# Minibinder design against a Thermoprotei thioredoxin domain-containing protein

Target, a thioredoxin domain-containing protein from Thermoprotei: MAVSKLLGNVVRVVNAYDRVDVDNPHGIYVYDKDKGKWVLVETRGPPEFRKNGVYVIYFDNIRCPACRVYDIHWFPYVTLIGSSLKDVYFIIVLCEWFARRCRSEAASSTFKKYDIHASPTTVIVGVRDGNVIDKEKVEGVKTMDKLASMIEEFARKNGYTI

Starting minibinder: DDLDVDDDELRDVFRITVRKVRKKFNLPDDTKFNLTLERAYTLNGAEVFGVKAYNKDTGKSYKVVLIIEREGGIRIIHPLIRPLSSSQ

Backbone model:
Amino acid sequence: MAVSKLLGNVVRVVNAYDRVDVDNPHGIYVYDKDKGKWVLVETRGPPEFRKNGVYVIYFDNIRCPACRVYDIHWFPYVTLIGSSLKDVYFIIVLCEWFARRCRSEAASSTFKKYDIHASPTTVIVGVRDGNVIDKEKVEGVKTMDKLASMIEEFARKNGYTI
Amino acid sequence: DDLDVDDDELRDVFRITVRKVRKKFNLPDDTKFNLTLERAYTLNGAEVFGVKAYNKDTGKSYKVVLIIEREGGIRIIHPLIRPLSSSQ
Repeated sequence: MAVSKLLGNVVRVVNAYDRVDVDNPHGIYVYDKDKGKWVLVETRGPPEFRKNGVYVIYFDNIRCPACRVYDIHWFPYVTLIGSSLKDVYFIIVLCEWFARRCRSEAASSTFKKYDIHASPTTVIVGVRDGNVIDKEKVEGVKTMDKLASMIEEFARKNGYTI
Repeated sequence: DDLDVDDDELRDVFRITVRKVRKKFNLPDDTKFNLTLERAYTLNGAEVFGVKAYNKDTGKSYKVVLIIEREGGIRIIHPLIRPLSSSQ
């Protein structure tokens, strides 16, 4: 699925990566389920969600050891389970030390928009007919099982079939 | 994928998979599965295995992900098990 179908404010697609790690450029990465790749995009400001569904956003601080632990759960979940879920989309916002040392204005503004003060942080956003209908922010490392249950419960309570 | 799985490790992964699926769904101890290793790789020192388990007697399939960490000779296993629909 083209990233422009998910986000309404994409200026350009910069690159696509098999992995998003500490050596990757700062920015906003959208998981492309068809290609199995993380697509680095440049947006005009924070993501604007176009498609109905559940958006799961990982705020990743390159310098945070807890983010490196969370990666062990996040990436297998997304690639092996989450990629097959109906209308569930995955985003990584990657910076160093939150908005303060971020080399991407789009990523920096996204950290600010969601008021991110801890890493890792996962934000789950429900979108219906162009509107955010619910949002949940959870701080800290989550195991793959806890991440799955958080997404499933969020989807269930908001009437999504995933 | 960057992990070569030898026969002993594959047997161990399959044994863990069967045990976890049986326990989660309260299946009989002699429940048999046809097992397929779909993915195997390493990530930040952990091993990740994706396994499909098929119970021919019920026609039910399960997607299983195992994350195995090793710390001081002790294994820590993080499973996630999802039933698959018949249309998957």

All structures and binding effects described here are computed rather than measured, and they may be mistaken.

## Strand 4 and other sheet positions

The first candidate carries H78T on the binder's strand 4, where His78 rests against target His73. The mutation is predicted to strengthen binding. Thr78 keeps that contact and adds target Met144, so a compact, branched side chain may fit here better than a ring. This candidate becomes the current lead.

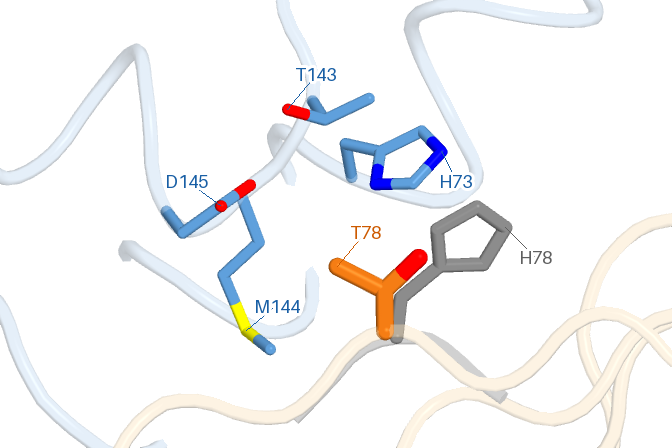
H78T beside target His73, Thr143, Met144 and Asp145, with the old side chain in gray, the new one in orange and target residues in blue. The close-ups each come from a single predicted structure, whose polar contacts are dashed; only those that persist from model to model count as bonds in the text.

L80K replaces binder Leu80, also on strand 4, which touches target Tyr77, Ile81, Met144 and Ala148. Predicted affinity decreases. Lysine loses Tyr77, keeps the rest and forms a salt bridge with target Glu152. That pairing probably does not repay the cost of putting a charge in a hydrophobic patch, and the mutation is dropped.

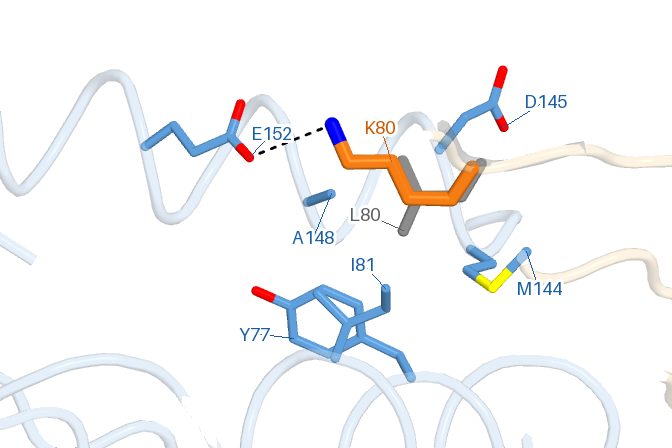
L80K among target Tyr77, Ile81, Met144, Asp145, Ala148 and Glu152.

On strand 2, Y54V changes a tyrosine with no stable target contact. Predicted affinity stays about the same. Valine also lies off the interface, which likely explains this. Elsewhere, binder Leu80 gains target Asp145 and binder Arg82 loses target Ile81. The current lead stands.

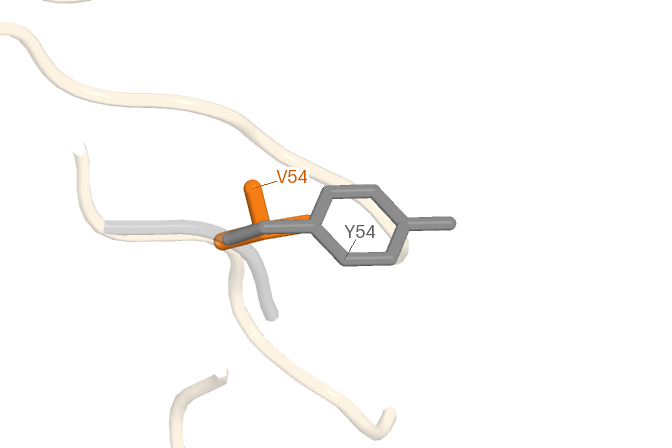
Y54V, with no target residue close enough to be drawn.

The next candidate combines L80A, R82H and S85R. Binder Leu80 covers the hydrophobic patch around target Met144, Arg82 lies against target Ile81, and Ser85, in the tail after strand 4, has no lasting contact. Together they are expected to help. Ala80 touches only Met144, His82 meets target Ile81 and Leu85, and Arg85 grazes target Thr161. Binder Tyr41 now reaches target Leu80 and binder Gln88 hydrogen-bonds to the backbone of target Ser84, while binder Ala46 and Glu69 ease off target Ile72. Smaller side chains on strand 4 may let the sheet settle differently, though no single mutation can be credited. All three pass into the current lead.

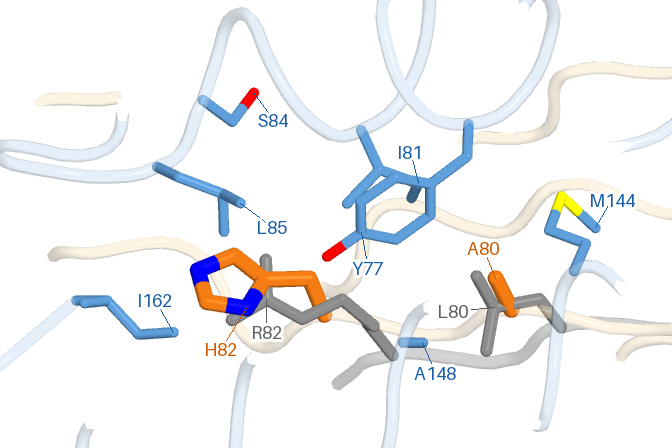
L80A and R82H with target Tyr77, Ile81, Ser84, Leu85, Met144, Ala148 and Ile162.

## The middle of the sheet and the flanking loops

N44L, V65A and T78H come together. Binder Asn44, in the loop after strand 1, touches target Ile72 and hydrogen-bonds to the backbone of target Arg68. Val65 on strand 3 meets target Leu80, Ile81 and Met144, and Thr78 now meets target His73, Met144 and Asp145. The set is predicted to leave binding essentially unchanged.

Leu44 loses the hydrogen bond, Ala65 keeps valine's partners, and His78 trades Met144 for target Thr143 while hydrogen-bonding to Asp145. Binder Pro79 gains Asp145, binder His82 shifts from Ile81 to a hydrogen bond with target Ile162's backbone, and binder Tyr41 leaves target Leu80. Gains and losses may cancel, and the set is not kept.

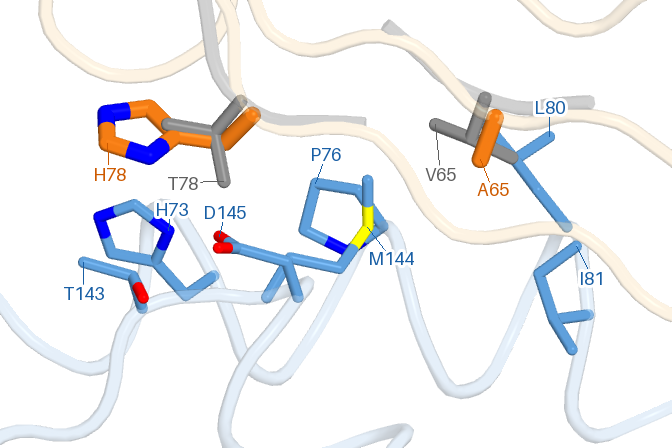
T78H and V65A with target His73, Pro76, Leu80, Ile81, Thr143, Met144 and Asp145.

In the binder's tail, R85K replaces an arginine that only brushes target Thr161. Predicted affinity hardly moves. Lysine skims target Ile162 instead, and a swap that preserves charge at the rim probably matters little. Arg85 stays.

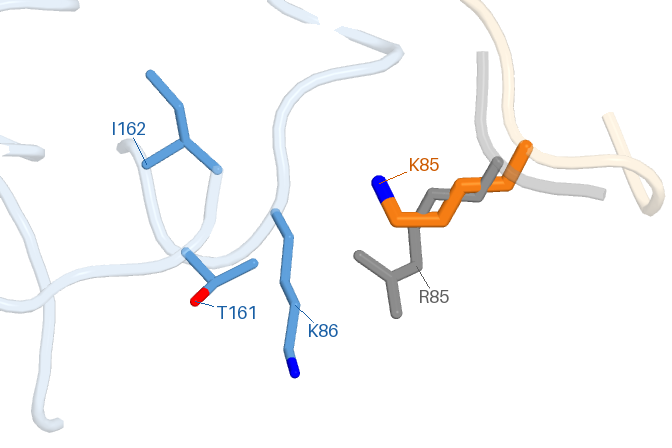
R85K near target Lys86, Thr161 and Ile162.

A80K returns to strand 4, where binder Ala80 touches target Met144. It is predicted to impair binding severely. Lysine reaches target Ile81, Met144 and Ala148, this time without a salt bridge. Binder Tyr41 and Lys63 both lose target Leu80, and binder Thr78 loses target Asp145. A long, charged side chain seems to suit this nonpolar patch poorly and may disturb the surrounding fit. Ala80 is retained.

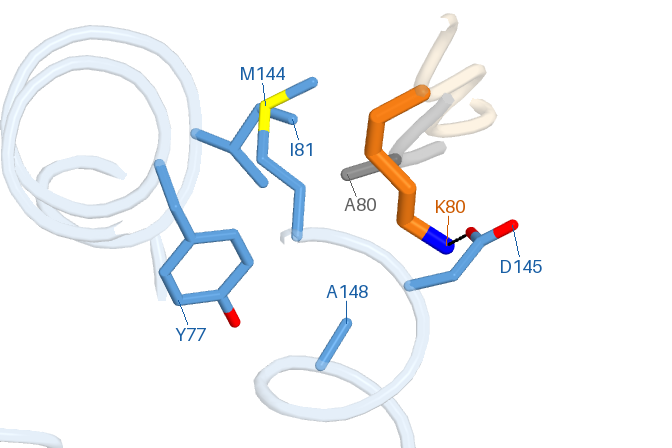
A80K among target Tyr77, Ile81, Met144, Asp145 and Ala148.

On strand 3, K63Y replaces a lysine lying across target Leu80 and Ile81. This mutation is expected to hurt. Tyrosine keeps only Leu80, and binder His82 loses target Leu85. A rigid, neutral ring may be a poor substitute for a flexible chain with a charged tip, so Lys63 remains.

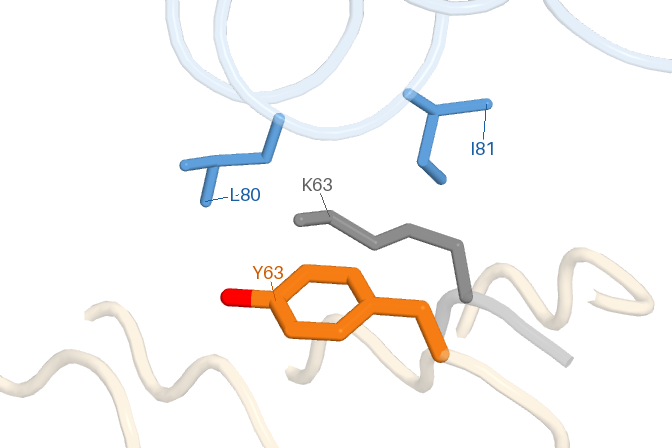
K63Y beside target Leu80 and Ile81.

Another candidate joins Y41L on strand 1 with L84I and Q88E in the tail. Binder Tyr41 rests on target Leu80, Leu84 grazes target Ser84, and Gln88 hydrogen-bonds to that serine's backbone. The combination is predicted to weaken binding. None of the new residues holds a stable contact, and binder Lys63 also leaves target Leu80. Uncovering that leucine and losing the hydrogen bond are both plausible causes, and the set is discarded.

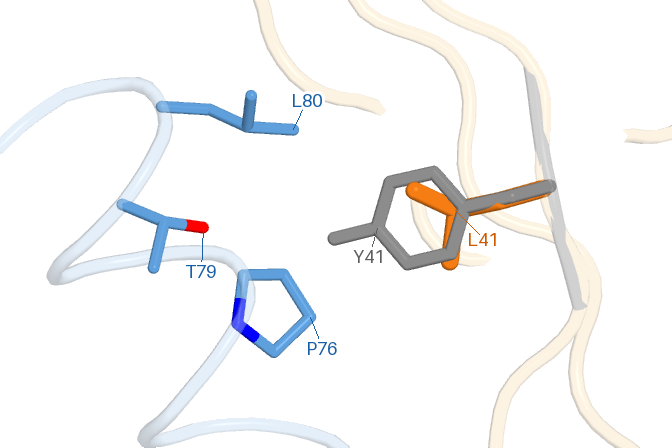
Y41L near target Pro76, Thr79 and Leu80.

## Around target Ile72, Pro76 and Leu80

N44H alters the binder loop where Asn44 touches target Ile72 and hydrogen-bonds to the backbone of target Arg68. No clear change in affinity is predicted. Histidine keeps Ile72 but not the hydrogen bond, suggesting that the bond contributes little. The current lead keeps Asn44.

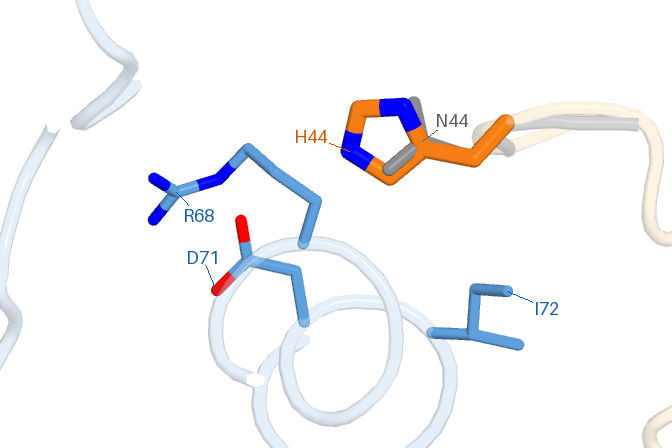
N44H with target Arg68, Asp71 and Ile72.

A46K and V48L on strand 2 are paired with Q88K. Binder Ala46 only skims target Ile72, Val48 sits on target Pro76, and Gln88 bonds to target Ser84's backbone. Predicted affinity decreases sharply. Lys46 contacts Ile72 and Leu48 stays on Pro76, but Lys88 has no steady partner. Binder Leu43, Ile67 and Lys63 lose target Ile72, Pro76 and Leu80, respectively. The longer side chains may prop the sheet away from the target helix, although the mutations are not tested separately. None is carried forward.

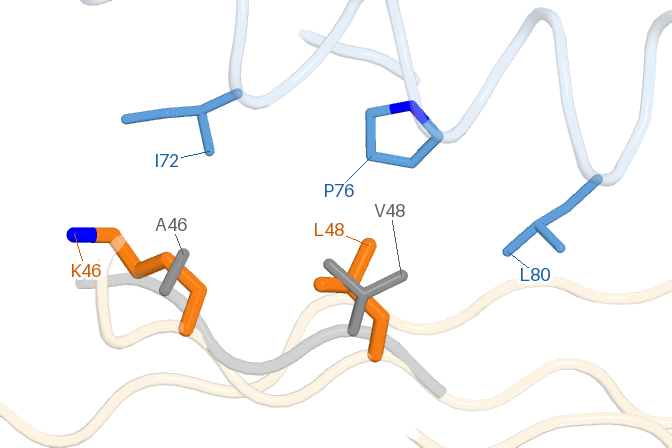
V48L and A46K facing target Ile72, Pro76 and Leu80.

T17S in helix 1 accompanies E47R and Y54V on strand 2, all at binder positions without stable target contacts. The set is expected to make little difference. The new residues also stay clear of the target, which probably accounts for this, though binder Arg85 gains a hydrogen bond to target Ile162's backbone. The current lead is unchanged.

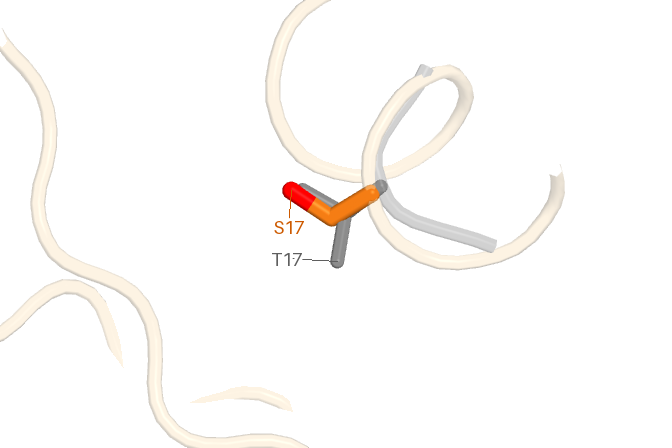
T17S, with no target residue near enough to show.

A46V enlarges binder Ala46, which lightly touches target Ile72. Predicted affinity holds steady. Valine sits more fully on Ile72 and binder Arg85 reaches target Lys86, but binder Asn44 loses its hydrogen bond. There appears to be room for a modest hydrophobic group, without a net benefit, and Ala46 stays.

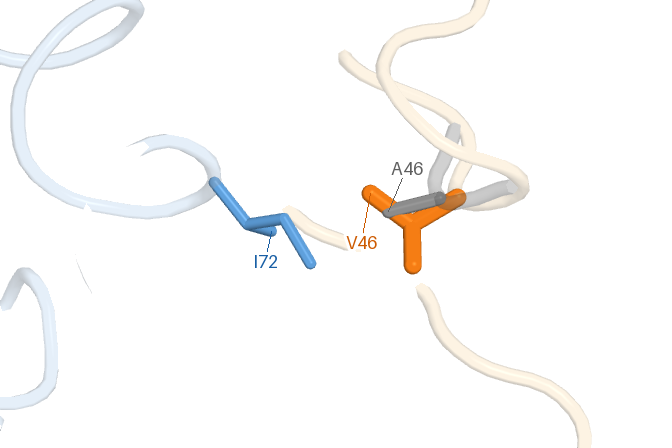
A46V beside target Ile72.

R39H on strand 1 comes with K63R and V65A on strand 3. All three original residues touch target Leu80; Lys63 and Val65 also meet target Ile81, and Val65 reaches target Met144. Binding is predicted to remain much the same. His39 and Ala65 preserve their contacts, Arg63 exchanges its nonpolar contacts for a hydrogen bond to target Ser84, and binder His82 loses Ile81. Arginine may be tolerated because, like lysine, it is flexible and positive. The set is not adopted.

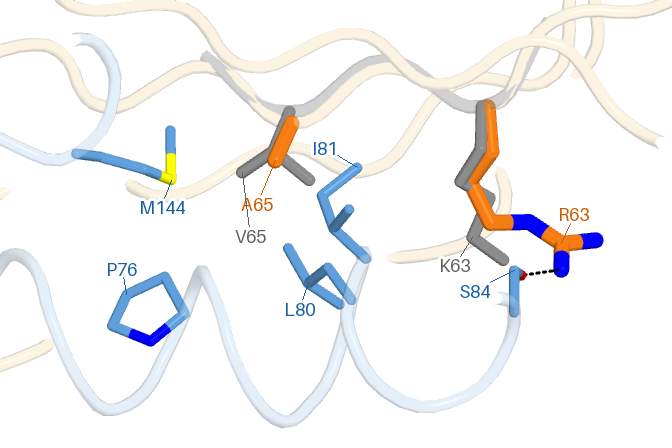
V65A and K63R with target Pro76, Leu80, Ile81, Ser84 and Met144.

R39K alone changes binder Arg39, which leans on target Leu80. The predicted effect on binding is negligible. Lysine makes the same contact, presumably because either residue offers a nonpolar stem. Arg39 remains.

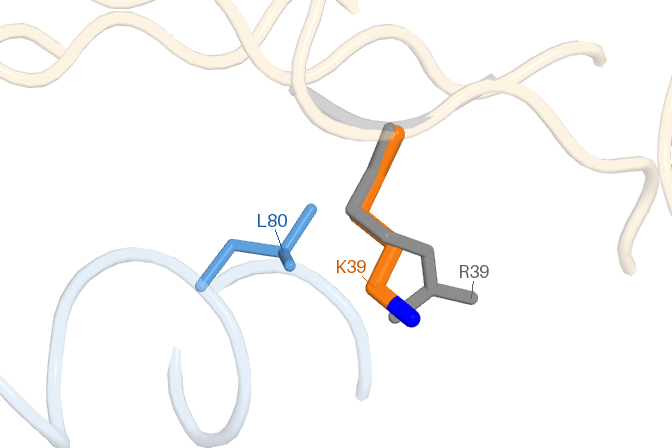
R39K against target Leu80.

G50R adds a side chain on strand 2, where binder Gly50 just grazes target Leu80. It is predicted to impair binding. Arg50 lies against that leucine, while binder Arg39 and Lys63 lose it and Lys63 hydrogen-bonds to target Ser84. The arginine seems to crowd out its neighbors, so Gly50 is kept.

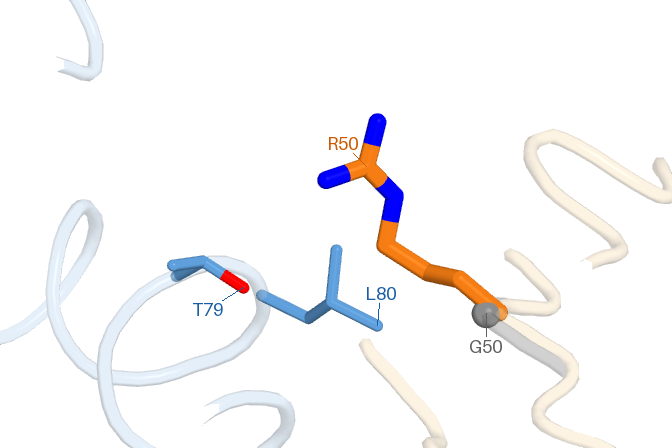
G50R beside target Thr79 and Leu80.

## The interface as a whole

The best design overall is the fourth candidate, carrying H78T, L80A, R82H and S85R. It is predicted to bind more strongly than the starting minibinder, with a confidently modelled interface.

Final sequence: DDLDVDDDELRDVFRITVRKVRKKFNLPDDTKFNLTLERAYTLNGAEVFGVKAYNKDTGKSYKVVLIIEREGGIRIITPAIHPLRSSQ

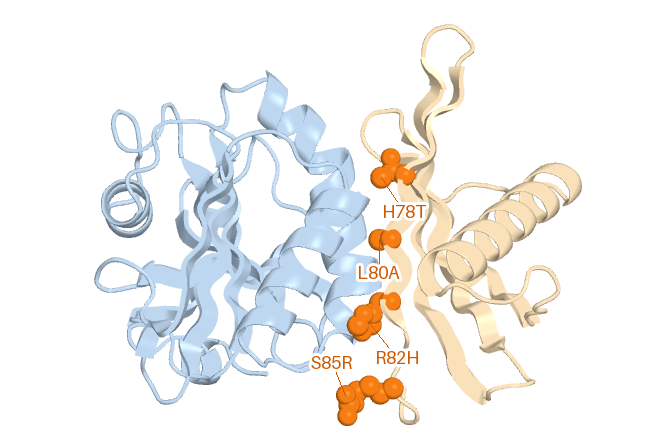
The whole final complex, with the target in pale blue, the binder in pale orange and side chains that differ from the start as orange spheres.

The predictions favor a sheet laid closely over the target's largely nonpolar Ile72, His73, Pro76, Leu80, Ile81 and Met144. Hydrophobic binder residues Leu43, Val48, Val65 and Ile67 form its center, with alanine tolerated at 65 in combinations. Strand 4 fares best with compact Thr78 and with Ala80 alongside His82.

Around target Leu80, the models favor keeping binder Tyr41, glycine at 50 and a flexible, positive residue at 63, while 39 accepts arginine or lysine. At the rim, binder Lys24 forms a salt bridge with target Glu152, and Asn44 and Gln88 make backbone hydrogen bonds. The bond from Asn44 appears dispensable, whereas both candidates that replace Gln88, along with other residues, have lower predicted affinity.

The predictions argue against lysine at binder position 80, tyrosine at 63, arginine at 50 and the combination of Lys46, Leu48 and Lys88. On this surface, a longer side chain that gains a contact often costs its neighbors theirs.